User: The target is a Glycomyces protein N-acetyltransferase of the RimJ/RimL family.

Target sequence: MSPILETERLALRPLAAADAEALAAINADPEVMRYIGGGSPLTAEETEARTAKAEAHWDAHGWGVFAVSERDTGALVGWAALATPAFLPEILPATELGWRVKRDRWGRGYAPEAARAVLGFAFGELGLDRVVSCIHSENAASIRVAEKLGMTLERVTVVPGHEVPCSVYELKA

Starting minibinder: DELRRAFERLLERFEKDLPIIIEYLYDEAKKIGDPERAERVAASLLGDFFDAFIEKLASAVRRHR

Structure prediction before any mutation:
């Protein structure tokens, strides 16, 4: 049984390959992607590949990326996720909490609302005792989300090959 | 040049990180027990690690072209 989470305004379900088209529009937005990876938007092909991988992750692990939709319209507005931060092995073992909301839905508190639901799943059903979020240190908006969730700064590091600091926030159950 | 130095730094970090990810995968496989599930989880995580390394190399090329 795949988990389904609900909040006051949002429905969260396992991301599926069929979500790729809606996510491609989000991942193509340079403002959304400014602080992600190398700072470049994703092509539709890259989003399709990542979406298929996210679907497979659910099959392998039983947790992963949740598609986030508005309950009243059914519109997919982003994702919130648990992942293993394989890009930064120095912080392992760790489970990373992440979020992404389409730009025309910013300012509504959707990111912390979705992320809070995922935290409930992480600490409840999965029984985790800790999560982290690895946030580009200049990404003030995402840092504010982490702070609203009650996360605290655990360390600052540099993702390999980058000149830009990465702030690692944590929350213990 | 700057690109060569960026690749050298990435290779050094990859060499440092690889044993860490392997030890993590070993620990996860022990927890899982079931070989088919352990293989699927290991493939997923190791794939993420290599994909991240490839993305970092591509990013360095774009920055230094």
């Amino acid at each position: 049984m795949s988990p389904i989470l609900e909040t006051e305004r949002l429905a969260l379900r396992p991301l599926a390959a069929a979500d790729a088209e809606a996510l491609a529009a989000i991942n193509a937005d340079p403002e959304v992607m400014r602080y992600i990876g190398g700072g470049s938007p994703l092509t539709a092909e890259e989003t399709e590949a990542r979406t298929a991988k996210a679907e497979a992750h659910w099959d392998a692990h039983g947790w992963g990326v949740f598609a986030v939709s508005e309950r009243d319209t059914g519109a997919l507005v982003g994702w919130a996720a648990l992942a293993t931060p394989a890009f930064l092995p120095e912080i392992l073992p760790a489970t990373e909490l992440g979020w992404r909301v389409k730009r025309d839905r910013w300012g509504r508190g959707y990111a912390p609302e979705a992320a809070r639901a995922v935290l409930g799943f992480a600490f409840g059903e999965l029984g985790l005792d800790r999560v982290v979020s690895c946030i580009h240190s200049e990404n003030a908006a995402s840092i504010r989300v982490a702070e609203k969730l009650g996360m605290t700064l655990e360390r600052v590091t540099v993702v390999p090959g980058h000149e830009v600091p990465c702030s690692v926030y944590e929350l213990k159950a | 040049d700057e690109l060569r130095r960026a690749f050298e730094r990435l290779l050094e970090r990859f060499e440092k990180d690889l044993p860490i990810i392997i030890e993590y995968l070993y620990d996860e496989a022990k927890k899982i027990g079931d070989p088919e599930r352990a293989e699927r989880v290991a493939a997923s995580l190791l794939g993420d690690f290599f994909d991240a390394f490839i993305e970092k190399l591509a990013s360095a090329v774009r920055r230094h072209r």

Reply: Every structure and binding outcome here comes from prediction, not measurement.

User: Binder S59, on helix 2, only grazes target G38 and H162. Is the prediction a gain, a loss or no change from S59->F?

Reply: A gain, and this variant becomes the reference. F59 rests against both residues, probably because its ring reaches loop surface that serine leaves uncovered. Binder K56 also gains a hydrogen bond to the backbone of target P160, while binder R63 loses one to target G161.

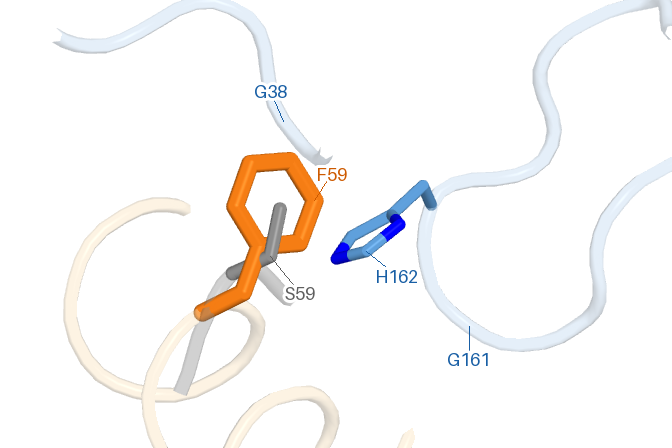
S59->F, with the old side chain gray, the new one orange, and target G38, G161 and H162 blue. Throughout, dashed lines are the polar contacts of just the one model drawn; the text goes by what most predictions agree on, which may be fewer bonds.

User: Binder K56 hydrogen-bonds to the target backbone at F87 and P160 and lies against P160 and G161. Up, down or flat: predicted binding after K56->R?

Reply: Up, so R56 joins the reference. It still lies against target P160 and G161, but neither hydrogen bond appears in this model, so the contacts don't explain the gain.

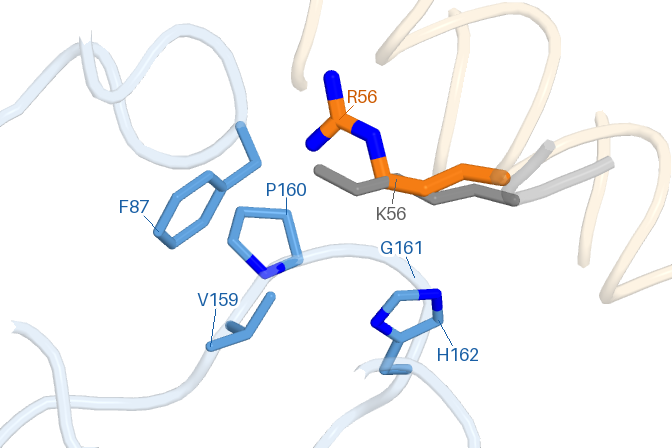
K56->R beside target F87, P160 and G161.

User: Binder E8, on helix 1, has no steady target contact. If we swap in E8->A, does the modelled binder hold on any differently?

Reply: Not really, and the reference keeps E8. Alanine makes no lasting contact either, as fits a position outside the interface.

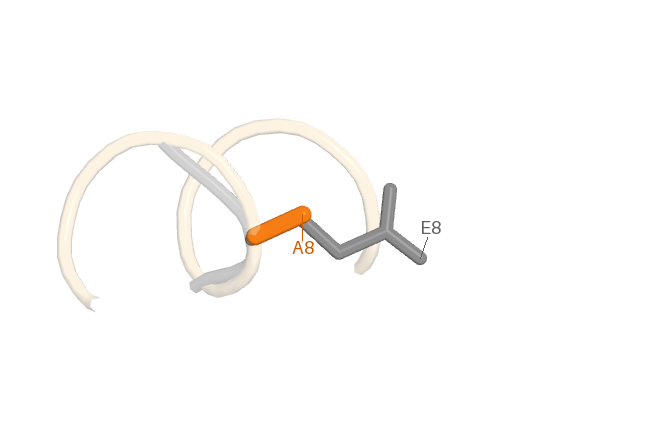
E8->A, with no target residue close enough to draw.

User: Binder A38, on helix 2, also lacks a regular partner on the target. Predicted gain, loss or no change from A38->S?

Reply: No change, so A38 stays. The added hydroxyl apparently finds nothing on the target to bond with.

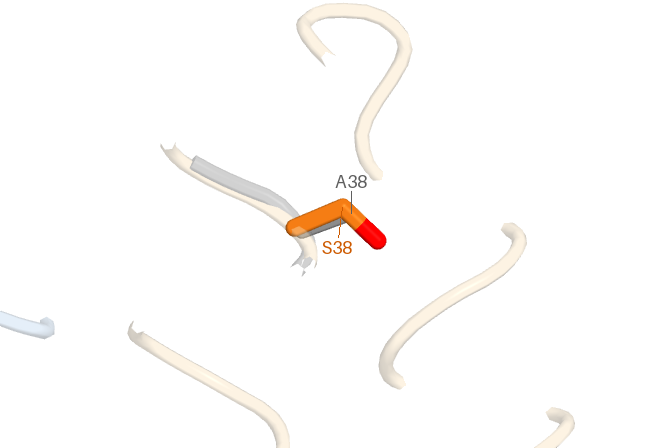
A38->S, with no target residue near enough to show.

User: Binder D17, on helix 1, touches target P89. Is computed binding up, down or flat after D17->F?

Reply: Down, and the mutation is dropped. F17 touches target P89 and E90, but binder I20 loses its contact with that proline. The ring may crowd out a useful neighbor.

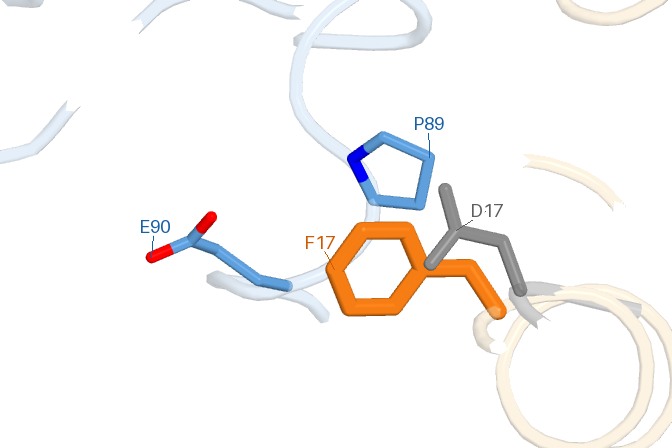
D17->F next to target P89 and E90.

User: Binder F49, on helix 2, sits against target A86 and L92, while the binder's terminal R65 has no steady contact. Does F49->Y + R65->A alter the predicted hold?

Reply: Yes, it loosens, and neither mutation is kept. Y49 meets target A86 and P89, A65 stays unengaged, and binder S44 and L45 both lose contact with target H61. A hydroxyl may fit poorly in this nonpolar patch, though the paired mutations leave the cause uncertain.

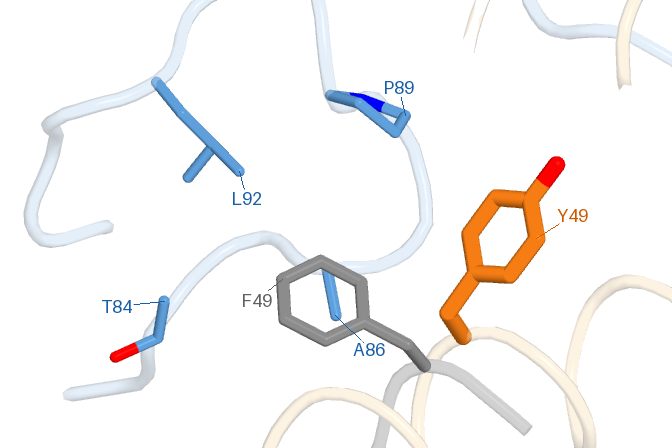
F49->Y among target T84, A86, P89 and L92.

User: Binder A52, on helix 2, touches target A86 and F87. Should we expect a gain, a loss or no change from A52->V?

Reply: No change is predicted, so A52 remains. Valine touches the same pair, and binder Y24 adds a hydrogen bond to target T84. There seems to be room for a little more bulk, but no reward for it.

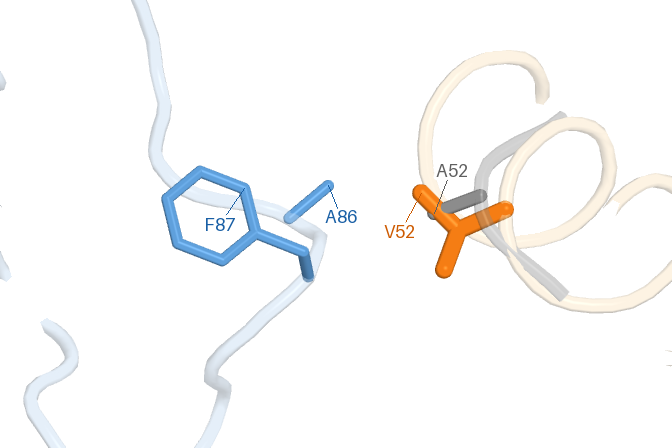
A52->V beside target A86 and F87.

User: On helix 2, binder R40 brushes target A60, and binder L45 contacts target H61 and T84. Up, down or flat: predicted binding after R40->K + L45->V?

Reply: Up, and both mutations enter the reference. K40 forms a salt bridge with target D59 and leans on A60, while V45 keeps only target T84. Either the new charge pair or an easier fit for the smaller valine could be responsible; this variant alone cannot separate them.

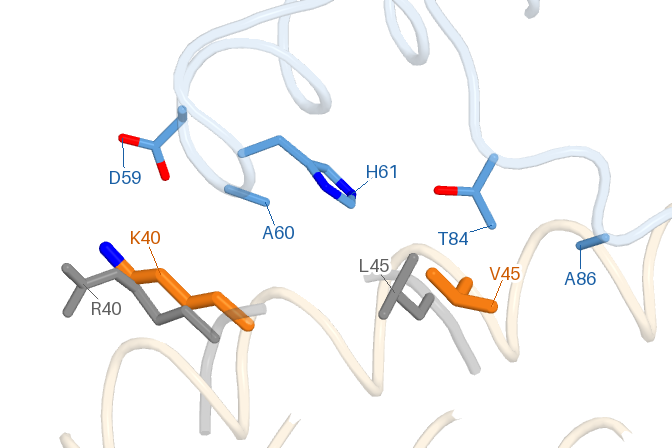
R40->K + L45->V with target D59, A60, H61 and T84.

User: In this reference, binder R56 hydrogen-bonds to the target backbone at F87 and P160 and lies along P160 and G161. With R56->L, is the binder expected to hold on differently?

Reply: Yes, its predicted hold is far weaker, so R56 stays. Leucine touches target P160, G161 and H162, but its side chain cannot donate hydrogen bonds. Nonpolar contact seems a poor substitute for satisfying those backbone carbonyls.

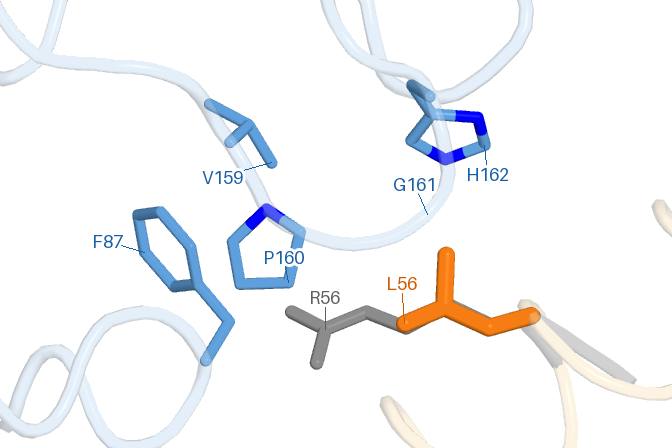
R56->L near target F87, P160, G161 and H162.

User: Binder E55, on helix 2, hydrogen-bonds to target H162. Computed gain, loss or no change from E55->D?

Reply: No change, and E55 is retained. The shorter aspartate forms a salt bridge with target R50 instead, plausibly an even trade of polar contacts.

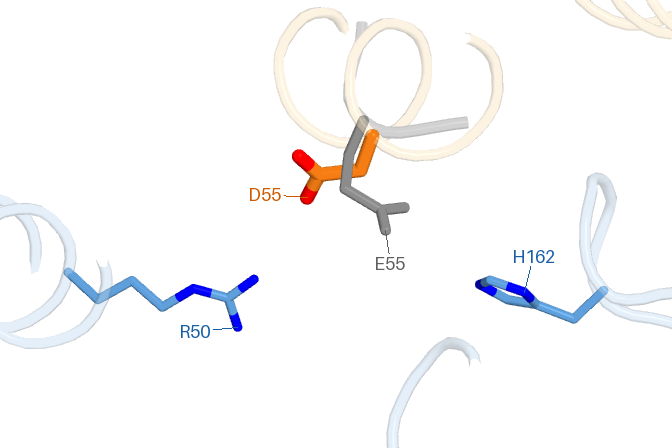
E55->D with target R50 and H162.

User: Back to binder R56 and its bonds to the backbone of target F87 and P160. Is modelled binding up, down or flat after R56->E?

Reply: Down, leaving the reference as it is. Glutamate lies along target P160, G161 and H162, but cannot donate to the carbonyls that arginine reaches. It does hydrogen-bond to the backbone and side chain of target H162, and binder R37 bonds to the backbone of target A60. That may be why the loss is smaller than with leucine.

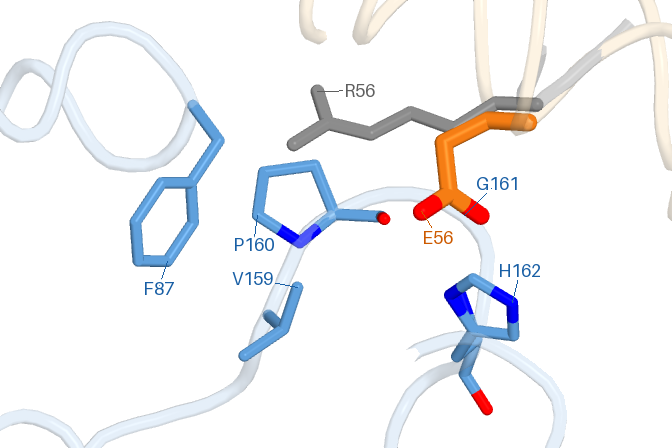
R56->E beside target F87, P160, G161 and H162.

User: Binder I20, on helix 1, touches target P89, and binder F59 covers target G38, G161 and H162. If we swap in I20->K + F59->Y, does the predicted grip change?

Reply: Yes, it weakens, and both mutations are set aside. K20 shifts to target E90 and L92, bonding to the latter's backbone, while Y59 keeps target G38 and H162 but loses G161. Binder F49 gains contacts as binder I21, V41 and V45 lose theirs. Putting a charge in the nonpolar core of the interface may disturb it, but the tyrosine could also contribute.

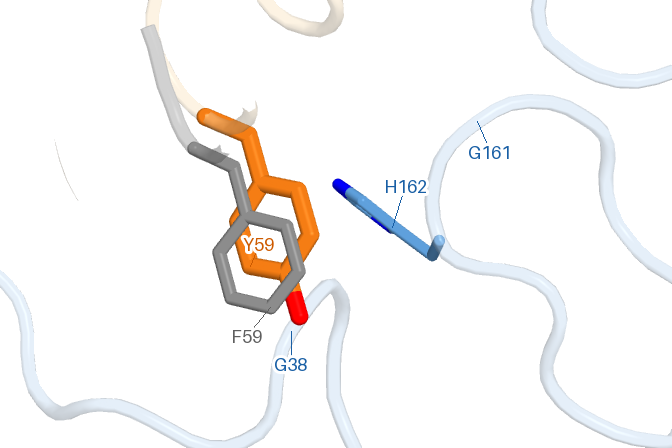
F59->Y with target G38, G161 and H162.

User: Binder F49 now rests on target P89. Predicted gain, loss or no change from F49->D?

Reply: A large loss, so F49 stays. The variant cannot be placed reliably on the target, leaving its contacts unknown. Replacing the ring with a carboxylate probably removes a hydrophobic anchor and adds a charge that is costly to bury.

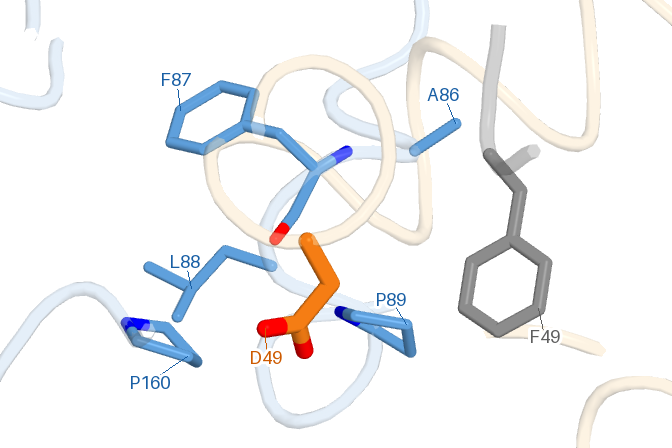
F49->D laid onto the earlier design's pose, near target A86, F87, L88 and P89.

User: Binder Y24, on helix 1, lies against target T84, L92 and P93. Up, down or flat: expected binding after Y24->Q?

Reply: Far down, and Y24 is kept. Glutamine reaches target T84 and P93 but not L92, which binder I20 and F49 now touch. Binder R13 loses its salt bridge to target E90, and binder I21 and V45 lose contacts too. The broad ring likely helps seat the binder as a whole.

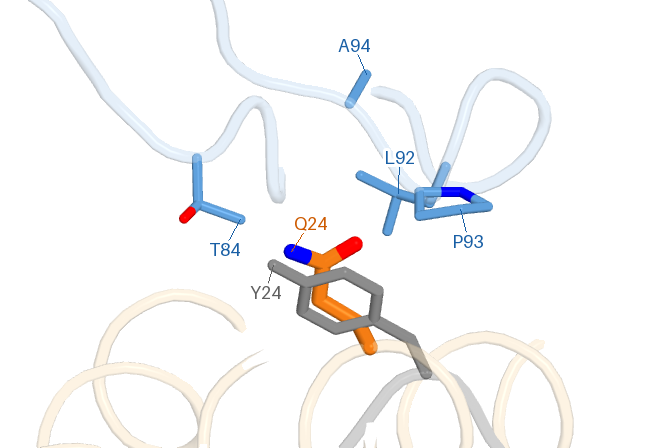
Y24->Q among target T84, L92, P93 and A94.

User: Binder K40 pairs with target D59 and touches A60. Does the K40->Y variant hold on any differently in the predictions?

Reply: Yes, less well, so K40 remains. Tyrosine touches target A60 with no salt bridge. A bulky neutral ring may suit this spot near an acidic residue less than a flexible, positive side chain does.

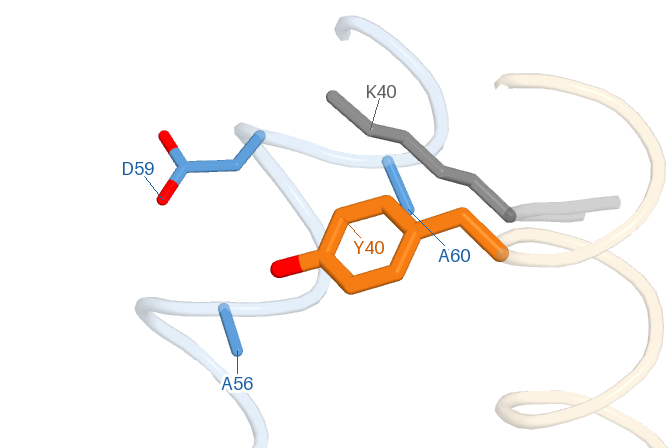
K40->Y near target A56, D59 and A60.

User: Binder D48, on helix 2, forms a salt bridge with target K53, and binder R56 bonds to the backbone of target F87 and P160. Modelled gain, loss or no change from D48->K + R56->E?

Reply: A large loss, and neither is carried forward. The binder adopts a different pose, with K48 against target P160 and E56 lacking a steady partner. R56->E is already unfavorable alone, and repulsion between binder K48 and target K53 may further undermine the original pose.

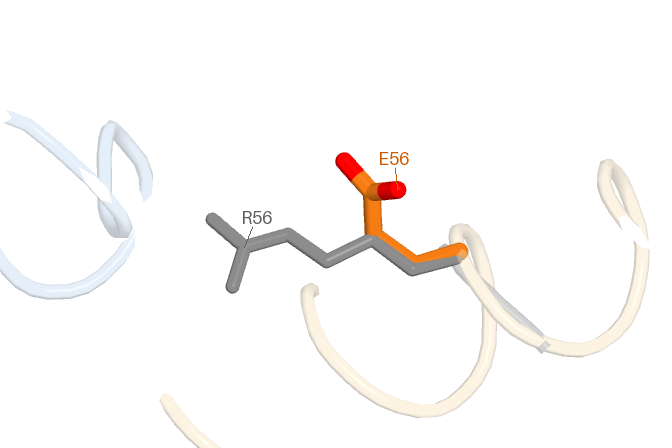
R56->E, with the old binder laid onto the new pose and no target residue close enough to draw.

User: Binder Y24 covers target T84, L92 and P93, while binder R56 engages target F87, P160 and G161. Is predicted binding up, down or flat after Y24->Q + R56->Y?

Reply: Sharply down, so the reference stands. Q24 only skims its former partners. Y56 keeps a bond to the backbone of target F87, loses the one to P160, and lies along V159 through H162. Since Y24->Q causes a large predicted loss by itself, the effect of Y56 is unclear.

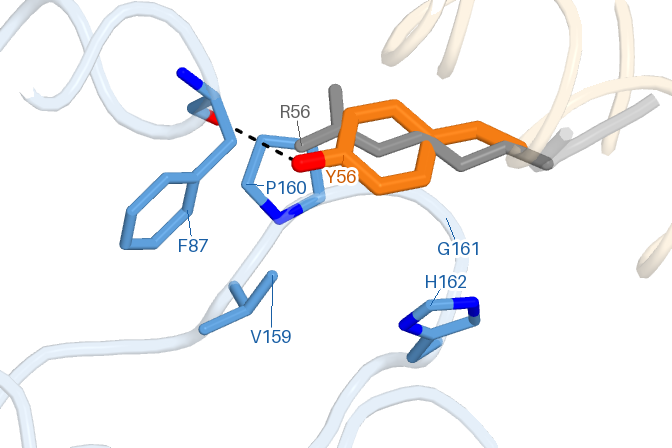
R56->Y beside target F87 and V159 through H162.

User: Binder K40 has its salt bridge to target D59 and its contact with A60. If we revert it with K40->R, does the computed hold change?

Reply: Not really, and the reference keeps K40. Arginine touches target A60 without the salt bridge, so that bridge appears dispensable. This also points to L45->V as the likelier source of the earlier paired gain.

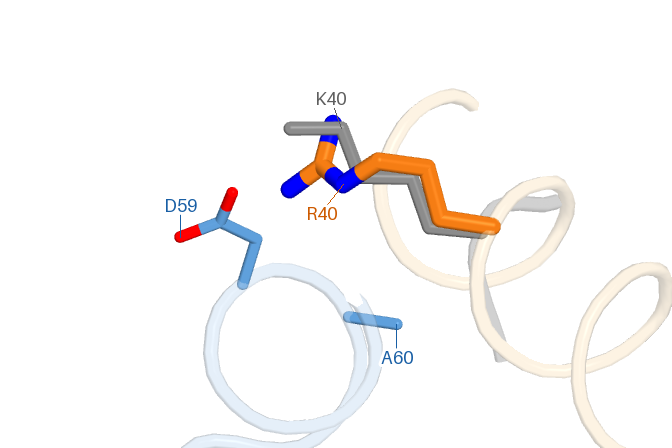
K40->R next to target D59 and A60.

User: Which design comes out best overall?

Reply: The one carrying R40->K + L45->V + K56->R + S59->F. It is predicted to bind far better than the starting design, with a confidently modelled interface.

Final sequence: DELRRAFERLLERFEKDLPIIIEYLYDEAKKIGDPERAEKVAASVLGDFFDAFIERLAFAVRRHR

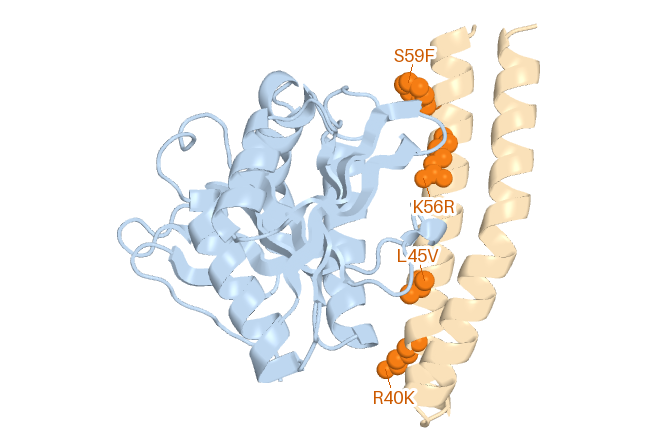
The whole final complex, with the target pale blue, the binder pale orange, and side chains that differ from the start as orange spheres.

User: What does this target want from a binder?

Reply: The predictions favor nonpolar coverage of the target stretch from T84 to P93, anchored by aromatic binder residues Y24 and F49 and supported by I20, I21, V45 and A52. At the target's P160 to H162 loop, they favor arginine at binder position 56, donating hydrogen bonds to the backbone of target F87 and P160, and phenylalanine at binder position 59, reaching across to target G38.

Around that core, the models pair binder D48 and D51 with target K53, binder R13 with target E90, and binder S44 with target H61, though none of these is tested alone. On the binder, lysine or arginine serves at 40, alanine or valine at 52, and either acid at 55.

The predictions argue most strongly against trading the binder's rings at 24 and 49 for smaller polar or charged groups, putting leucine at 56, or reversing the charges at 48 and 56 together. They also disfavor an acid at 56 and aromatic bulk at 17 or 40.